The target is a bacterial DUF3303 domain-containing protein.

Target sequence: MTMRYMVIEKFKNGAGPVYERFNTHGRMMPLGLEYIDSWLTEDKTVCYQLMEAKDPDLFKAWTDKWADLVDFEIIPLATERKP

Starting minibinder: SRAERIRRLLEENRRLYEQLSKEEQIDFESAVEAILYRFKKRITKEARESIKSVLRAYADGEPPPEELPGLTEEQAIEILEQMKEELRELIAAR

All structures here, and all verdicts on whether a swap strengthens, weakens or preserves binding, are computed rather than measured.

The first design changes aspartate 27 to glycine and glutamate 29 to phenylalanine in the binder's second helix. Asp27 forms a salt bridge with target Lys65, while Glu29 lies against target Pro30 and Leu31 and hydrogen-bonds to the Leu31 backbone. With both swaps present, the binder's hold is predicted to loosen greatly. No reliable bound arrangement emerges. The lost charge pair and glycine's tendency to destabilize helices may contribute. The starting sequence remains the template, the best design so far and the basis for the next.

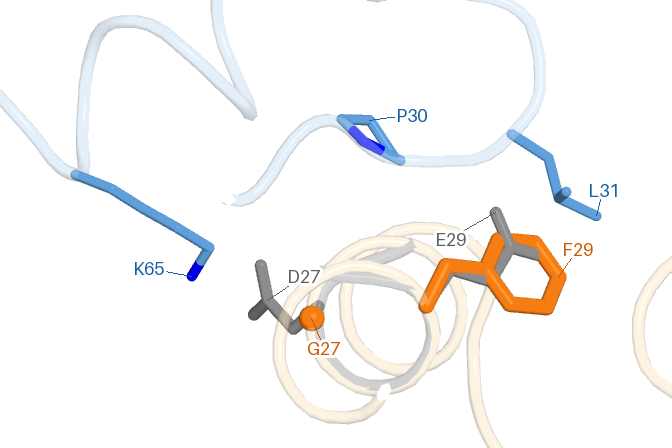
Aspartate 27 to glycine and glutamate 29 to phenylalanine, overlaid on the template's pose, with old side chains gray, new ones orange, and target Pro30, Leu31 and Lys65 blue. The close-ups each come from a single predicted structure, whose polar contacts are dashed; the text follows the consensus of the predictions, so the two can differ.

On the same helix, the next design changes serine 30 to histidine and glutamate 33 to leucine. Both original residues touch target Met28; Ser30 also hydrogen-bonds to its backbone and meets target Lys65. This variant is predicted to bind far worse. Its position on the target is uncertain, though a ring may fit poorly where the small serine sat.

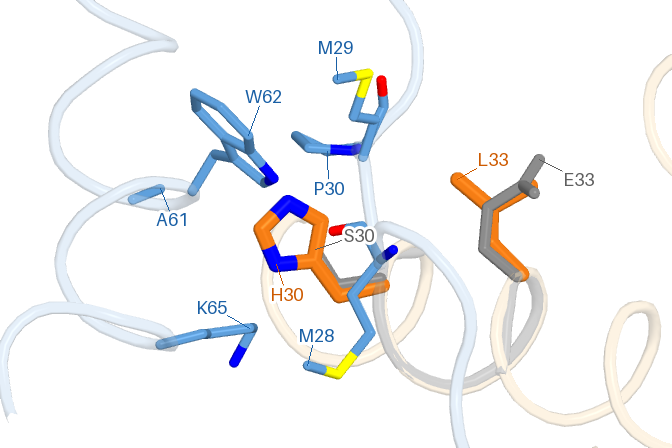
Serine 30 to histidine and glutamate 33 to leucine, overlaid on the template's pose near target Met28, Ala61 and Lys65.

Glutamate 29 to isoleucine is paired with alanine 34 to tyrosine. Glu29 adjoins target Pro30 and Leu31, and Ala34 rests against target His25. In this binder, the swaps sharply reduce predicted binding. No dependable complex is obtained. Crowding by tyrosine and isoleucine's weaker helix preference are both possible causes.

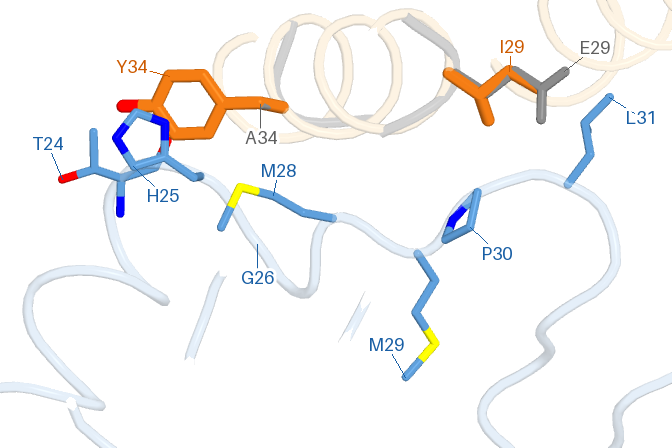
Glutamate 29 to isoleucine and alanine 34 to tyrosine, overlaid on the template's pose near target His25, Pro30 and Leu31.

Farther along the helix come tyrosine 37 to valine and arginine 38 to leucine. Tyr37 covers the target from Phe22 to Gly26, where a helix ends, and Arg38 grazes target Thr24 and His25. Set against the template, the variant is inferior in computed binding. Val37 reaches only Thr24 and His25, and Leu38 makes no lasting contact, suggesting that the ring's broad coverage is missed.

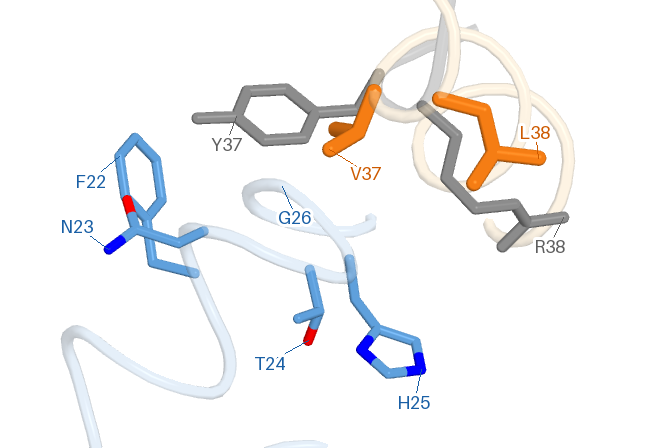
Tyrosine 37 to valine and arginine 38 to leucine, beside target Phe22 through Gly26.

Glutamate 29 to histidine, made alone, replaces the side chain that touches target Pro30 and bonds to the Leu31 backbone. As a result, predicted affinity falls steeply. The binder cannot be placed with confidence, so no contacts explain the loss, which shows only that histidine is poorly tolerated in this particular template.

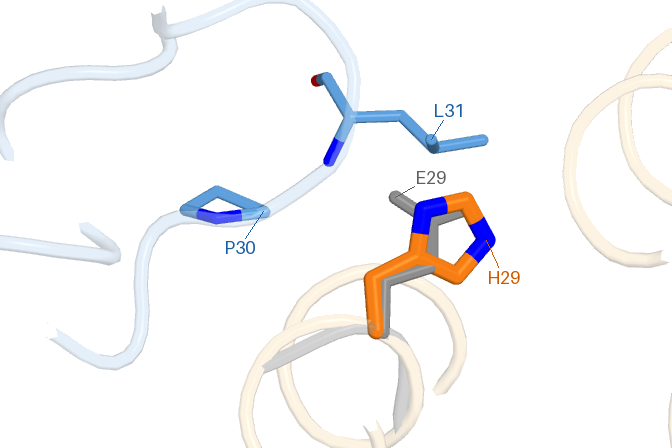
Glutamate 29 to histidine, overlaid on the template's pose beside target Pro30 and Leu31.

Glutamate 33 to serine shortens a binder side chain that leans on target Met28. The computed consequence for complex formation is a gain, and this design becomes the template. Ser33 still touches Met28. A small, neutral residue plausibly suits the nonpolar methionine better than a carboxylate, which is costly to shield from water.

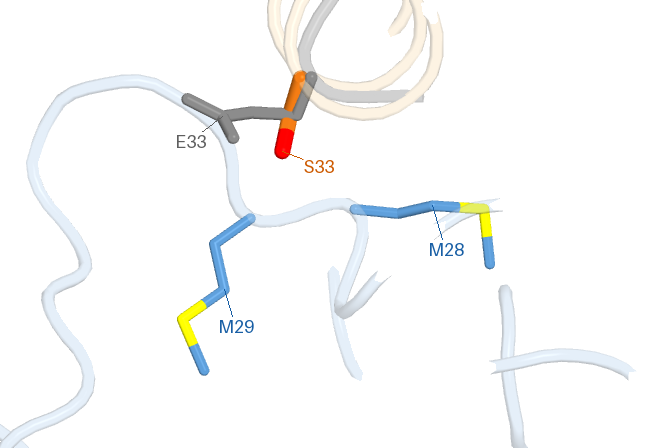
Glutamate 33 to serine, beside target Met28 and Met29.

Aspartate 27 to glutamate and serine 30 to tyrosine alter the binder's salt bridge to target Lys65 and its hydrogen bond to target Met28. With these swaps in place, the hold on the target is expected to weaken greatly. No trustworthy arrangement results. Glutamate keeps the charge, so tyrosine's bulk is the likelier cause, although the longer acid is not tested separately.

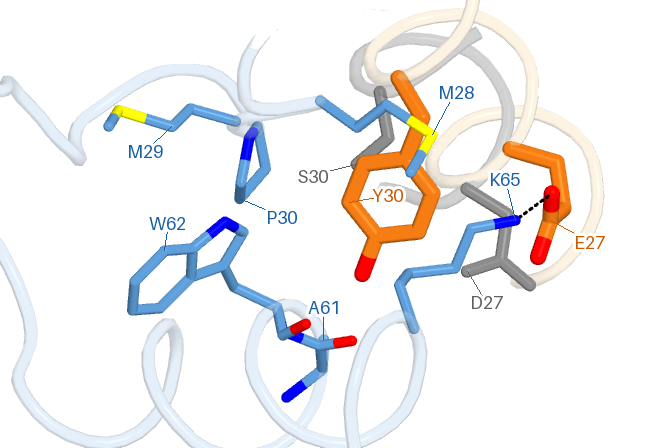
Aspartate 27 to glutamate and serine 30 to tyrosine, near target Met28, Ala61, Trp62 and Lys65.

Alanine 47 to glycine, in the binder's third helix, accompanies arginine 94 to glutamine at the chain's end. Neither original residue has a persistent contact with the target. The variant is predicted to bind better, and both swaps enter the template. The new residues make no steady contact either, so the interface does not explain the gain.

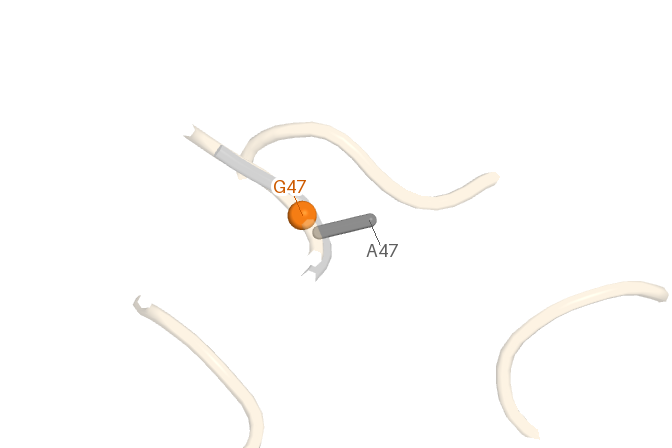
Alanine 47 to glycine, with no target residue near enough to be drawn.

Another design combines serine 30 to alanine with tyrosine 37 to phenylalanine, removing a hydroxyl from each. Ser30 meets target Met28 and Lys65, and Tyr37 spans target Phe22 to Gly26. Together the swaps reduce modelled binding. Phe37 keeps the ring's contacts, whereas Ala30 retains Lys65 but loses Met28 and the backbone hydrogen bond, which points to position 30 as the probable cause.

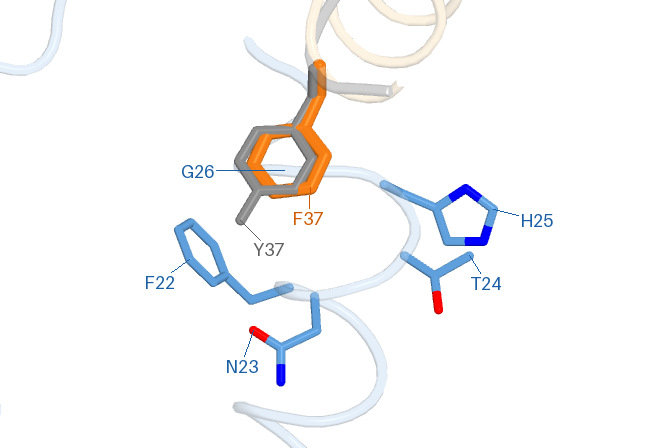
Tyrosine 37 to phenylalanine, beside target Phe22 through Gly26.

Glutamate 29 to histidine now returns alongside lysine 40 to arginine, also in the second helix. Glu29 contacts target Pro30 and Leu31, while Lys40 has no regular partner on the target. Compared with the template, this design is superior in predicted binding, and both swaps are carried forward. His29 lies against Pro30 and Leu31 without the backbone hydrogen bond, and Arg40 brushes target Asn23. That bond thus appears dispensable. Since histidine alone fared so badly before, its effect seems to depend on Arg40, on the swaps adopted in between, or on both.

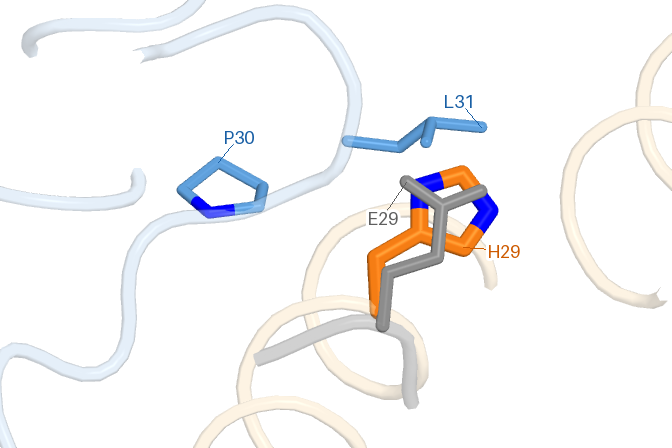
Glutamate 29 to histidine, beside target Pro30 and Leu31.

Serine 30 to glutamine lengthens the side chain that bonds to target Met28 and touches target Lys65. Predicted affinity decreases as a result. Gln30 keeps those contacts, adds a hydrogen bond to the backbone of target Ala61 and reaches target Pro30, while binder Ser33 gains a bond to the backbone of target Met29. However, binder Asp27 loses its salt bridge with Lys65. The added contacts apparently do not repay that loss.

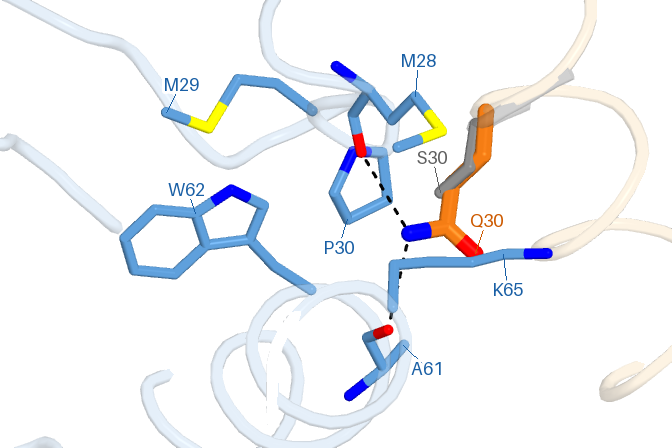
Serine 30 to glutamine, among target Met28, Met29, Pro30, Ala61 and Lys65.

Histidine 29 to glutamine and tyrosine 37 to histidine replace the rings facing target Pro30 and Leu31 and target Phe22 to Gly26, respectively. The predicted effect on complex formation is negligible, and the template stays. Gln29 restores the bond to the Leu31 backbone, and binder Leu55 gains contact with that leucine. His37 bonds to the backbones of target Phe22 and Asn23 while touching Phe22, His25 and Gly26. The new hydrogen bonds may do little more than replace bonds to water.

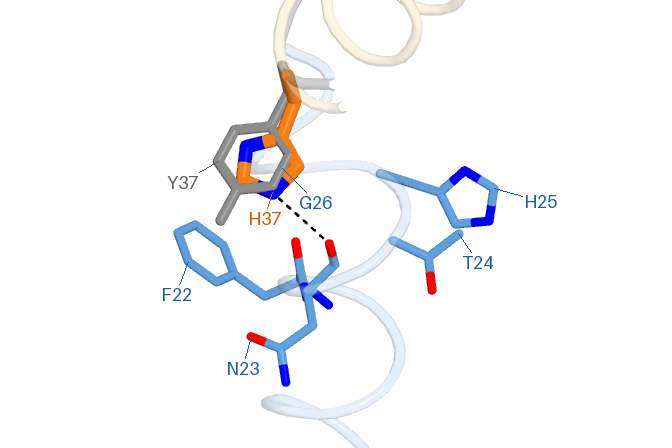
Tyrosine 37 to histidine, beside target Phe22 through Gly26.

Serine 30 to lysine and serine 33 to leucine change the binder's small residues against target Met28. When both are present, the modelled hold loosens drastically. No convincing complex forms. The larger side chains may crowd the target loop, and lysine would also bring a positive charge near target Lys65.

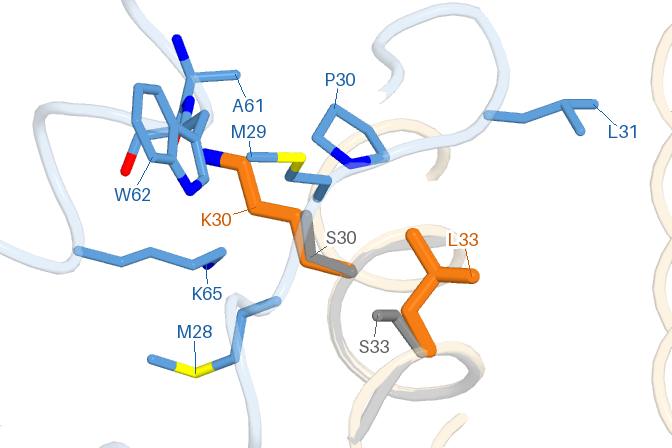
Serine 30 to lysine and serine 33 to leucine, overlaid on the template's pose near target Met28, Met29 and Lys65.

Alanine 34 to histidine is combined with tyrosine 37 to asparagine. Both original residues touch target His25, with Tyr37 extending over its neighbors. For this variant, the interface is computed to bind far worse. Its geometry is unresolved, but added bulk at 34 and the missing ring at 37 could each spoil the fit.

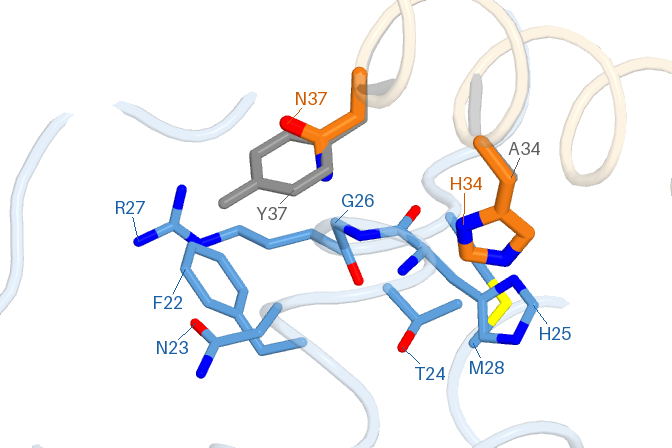
Alanine 34 to histidine and tyrosine 37 to asparagine, overlaid on the template's pose beside target Phe22 through Met28.

In the binder's third helix, a design changes arginine 56 to aspartate and alanine 59 to methionine. Arg56 rests on target Leu31, which Ala59 only skims. The pair lowers predicted binding. Met59 now lies against Leu31, while Asp56 scarcely reaches it. Methionine seemingly cannot make up for trading arginine's long side chain for a short acid beside a nonpolar residue, though the effects are not separated.

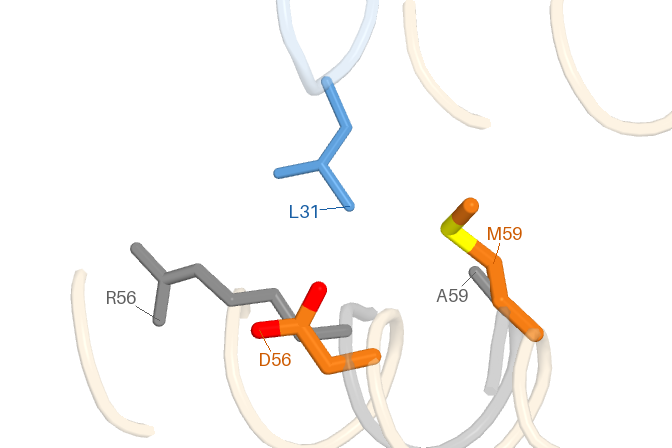
Arginine 56 to aspartate and alanine 59 to methionine, beside target Leu31.

Aspartate 27 to proline comes with arginine 40 to glutamine. Asp27 pairs with target Lys65, and Arg40 lightly touches target Asn23. Beside the template, the variant is far inferior in expected binding. Neither new residue keeps a stable target contact, and binder Ser30 also parts from Lys65. Proline probably compounds the loss of the salt bridge by distorting the helix.

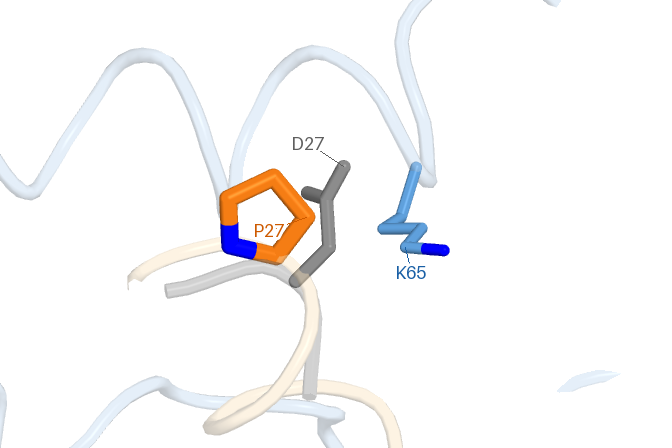
Aspartate 27 to proline, near target Lys65.

Aspartate 27 to serine changes only the binder's salt-bridge partner for target Lys65. In consequence, computed affinity drops. Ser27 hydrogen-bonds to the lysine, so a contact survives, but a neutral hydroxyl appears to be an incomplete substitute for a negative charge.

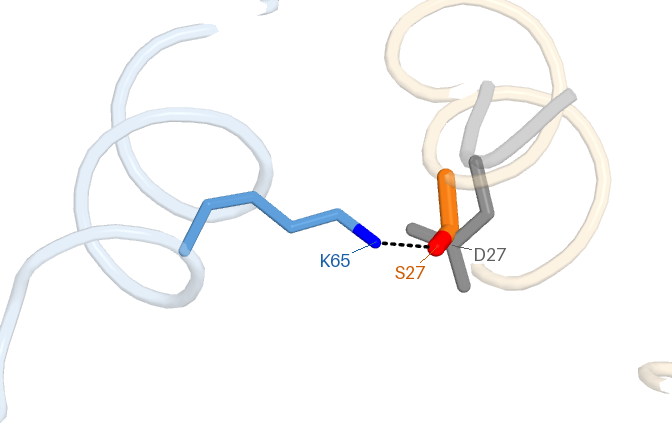
Aspartate 27 to serine, near target Lys65.

Serine 33 to glutamate and arginine 38 to lysine are made together. Ser33 touches target Met28, and Arg38 sits at the fringe of target Thr24 and His25. The predicted result for complex formation is a loss. Glu33 still meets Met28, while Lys38 has no sustained contact. This agrees with the earlier preference for serine at 33, although lysine may contribute.

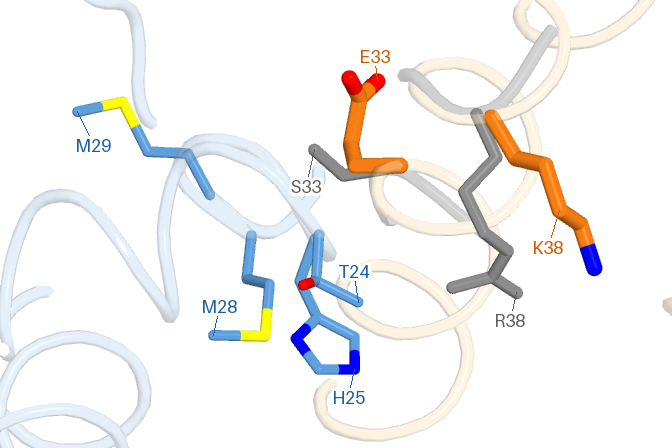
Serine 33 to glutamate and arginine 38 to lysine, near target Thr24, His25, Met28 and Met29.

Tyrosine 37 to phenylalanine, on its own, removes the hydroxyl from the ring covering target Phe22 to Gly26. With this swap, the binder's hold is predicted to stay about the same, and the template is kept. Phe37 touches the same residues, so the hydroxyl seems unnecessary. This supports attributing the earlier paired loss to serine 30 to alanine, though the template has since changed.

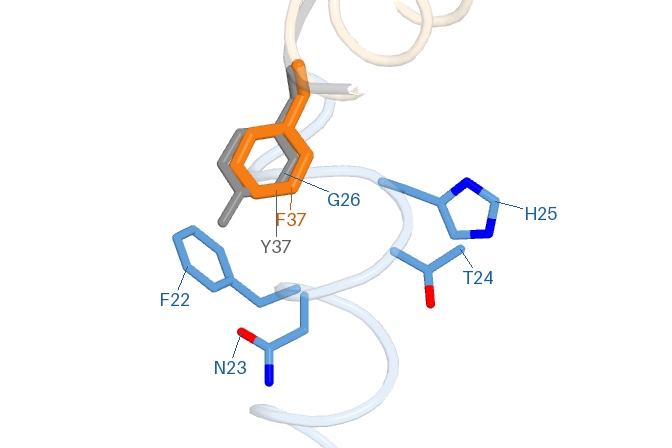
Tyrosine 37 to phenylalanine, with target Phe22, Asn23, Thr24, His25 and Gly26.

The best design of the series carries glutamate 29 to histidine, glutamate 33 to serine, lysine 40 to arginine, alanine 47 to glycine and arginine 94 to glutamine. It is predicted to bind far better than the start, with a confidently modelled interface.

Final sequence: SRAERIRRLLEENRRLYEQLSKEEQIDFHSAVSAILYRFRKRITKEGRESIKSVLRAYADGEPPPEELPGLTEEQAIEILEQMKEELRELIAAQ

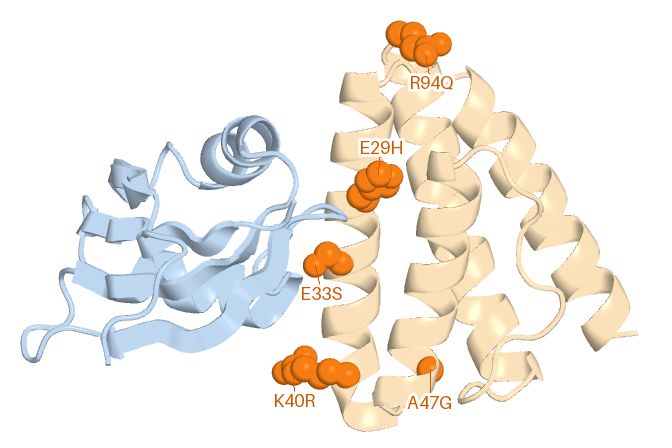
The whole final complex, with the target pale blue, the binder pale orange and side chains that differ from the start as orange spheres.

The predictions favor a binder that lays its second helix along the target from Phe22 to Leu31 and against Leu58 and Lys65. They favor aspartate at binder position 27 to pair with target Lys65, and serine at 30 to bond to the backbone of target Met28 without disturbing that pair. At 33, small, neutral serine is preferred to glutamate. Position 37 suits an aromatic ring over target Phe22 to Gly26: tyrosine and phenylalanine serve alike, as does histidine when accompanied by Gln29. Binder Ile26, never varied, touches target Pro30 and Leu58, while Ala34 meets target His25 and Arg56 meets target Leu31. Position 29 covers target Pro30 and Leu31 with glutamate, histidine or glutamine, depending on the surrounding sequence.

The predictions disfavor removing the charge at 27, enlarging Ser30 and, probably, removing its hydroxyl. On the weaker evidence of paired swaps, they also disfavor phenylalanine or isoleucine at 29, leucine at 33, bulk at 34, loss of the ring at 37 and a short acid at 56. Throughout, they favor preserving the salt bridge and the close fit of small side chains over simply adding hydrogen bonds.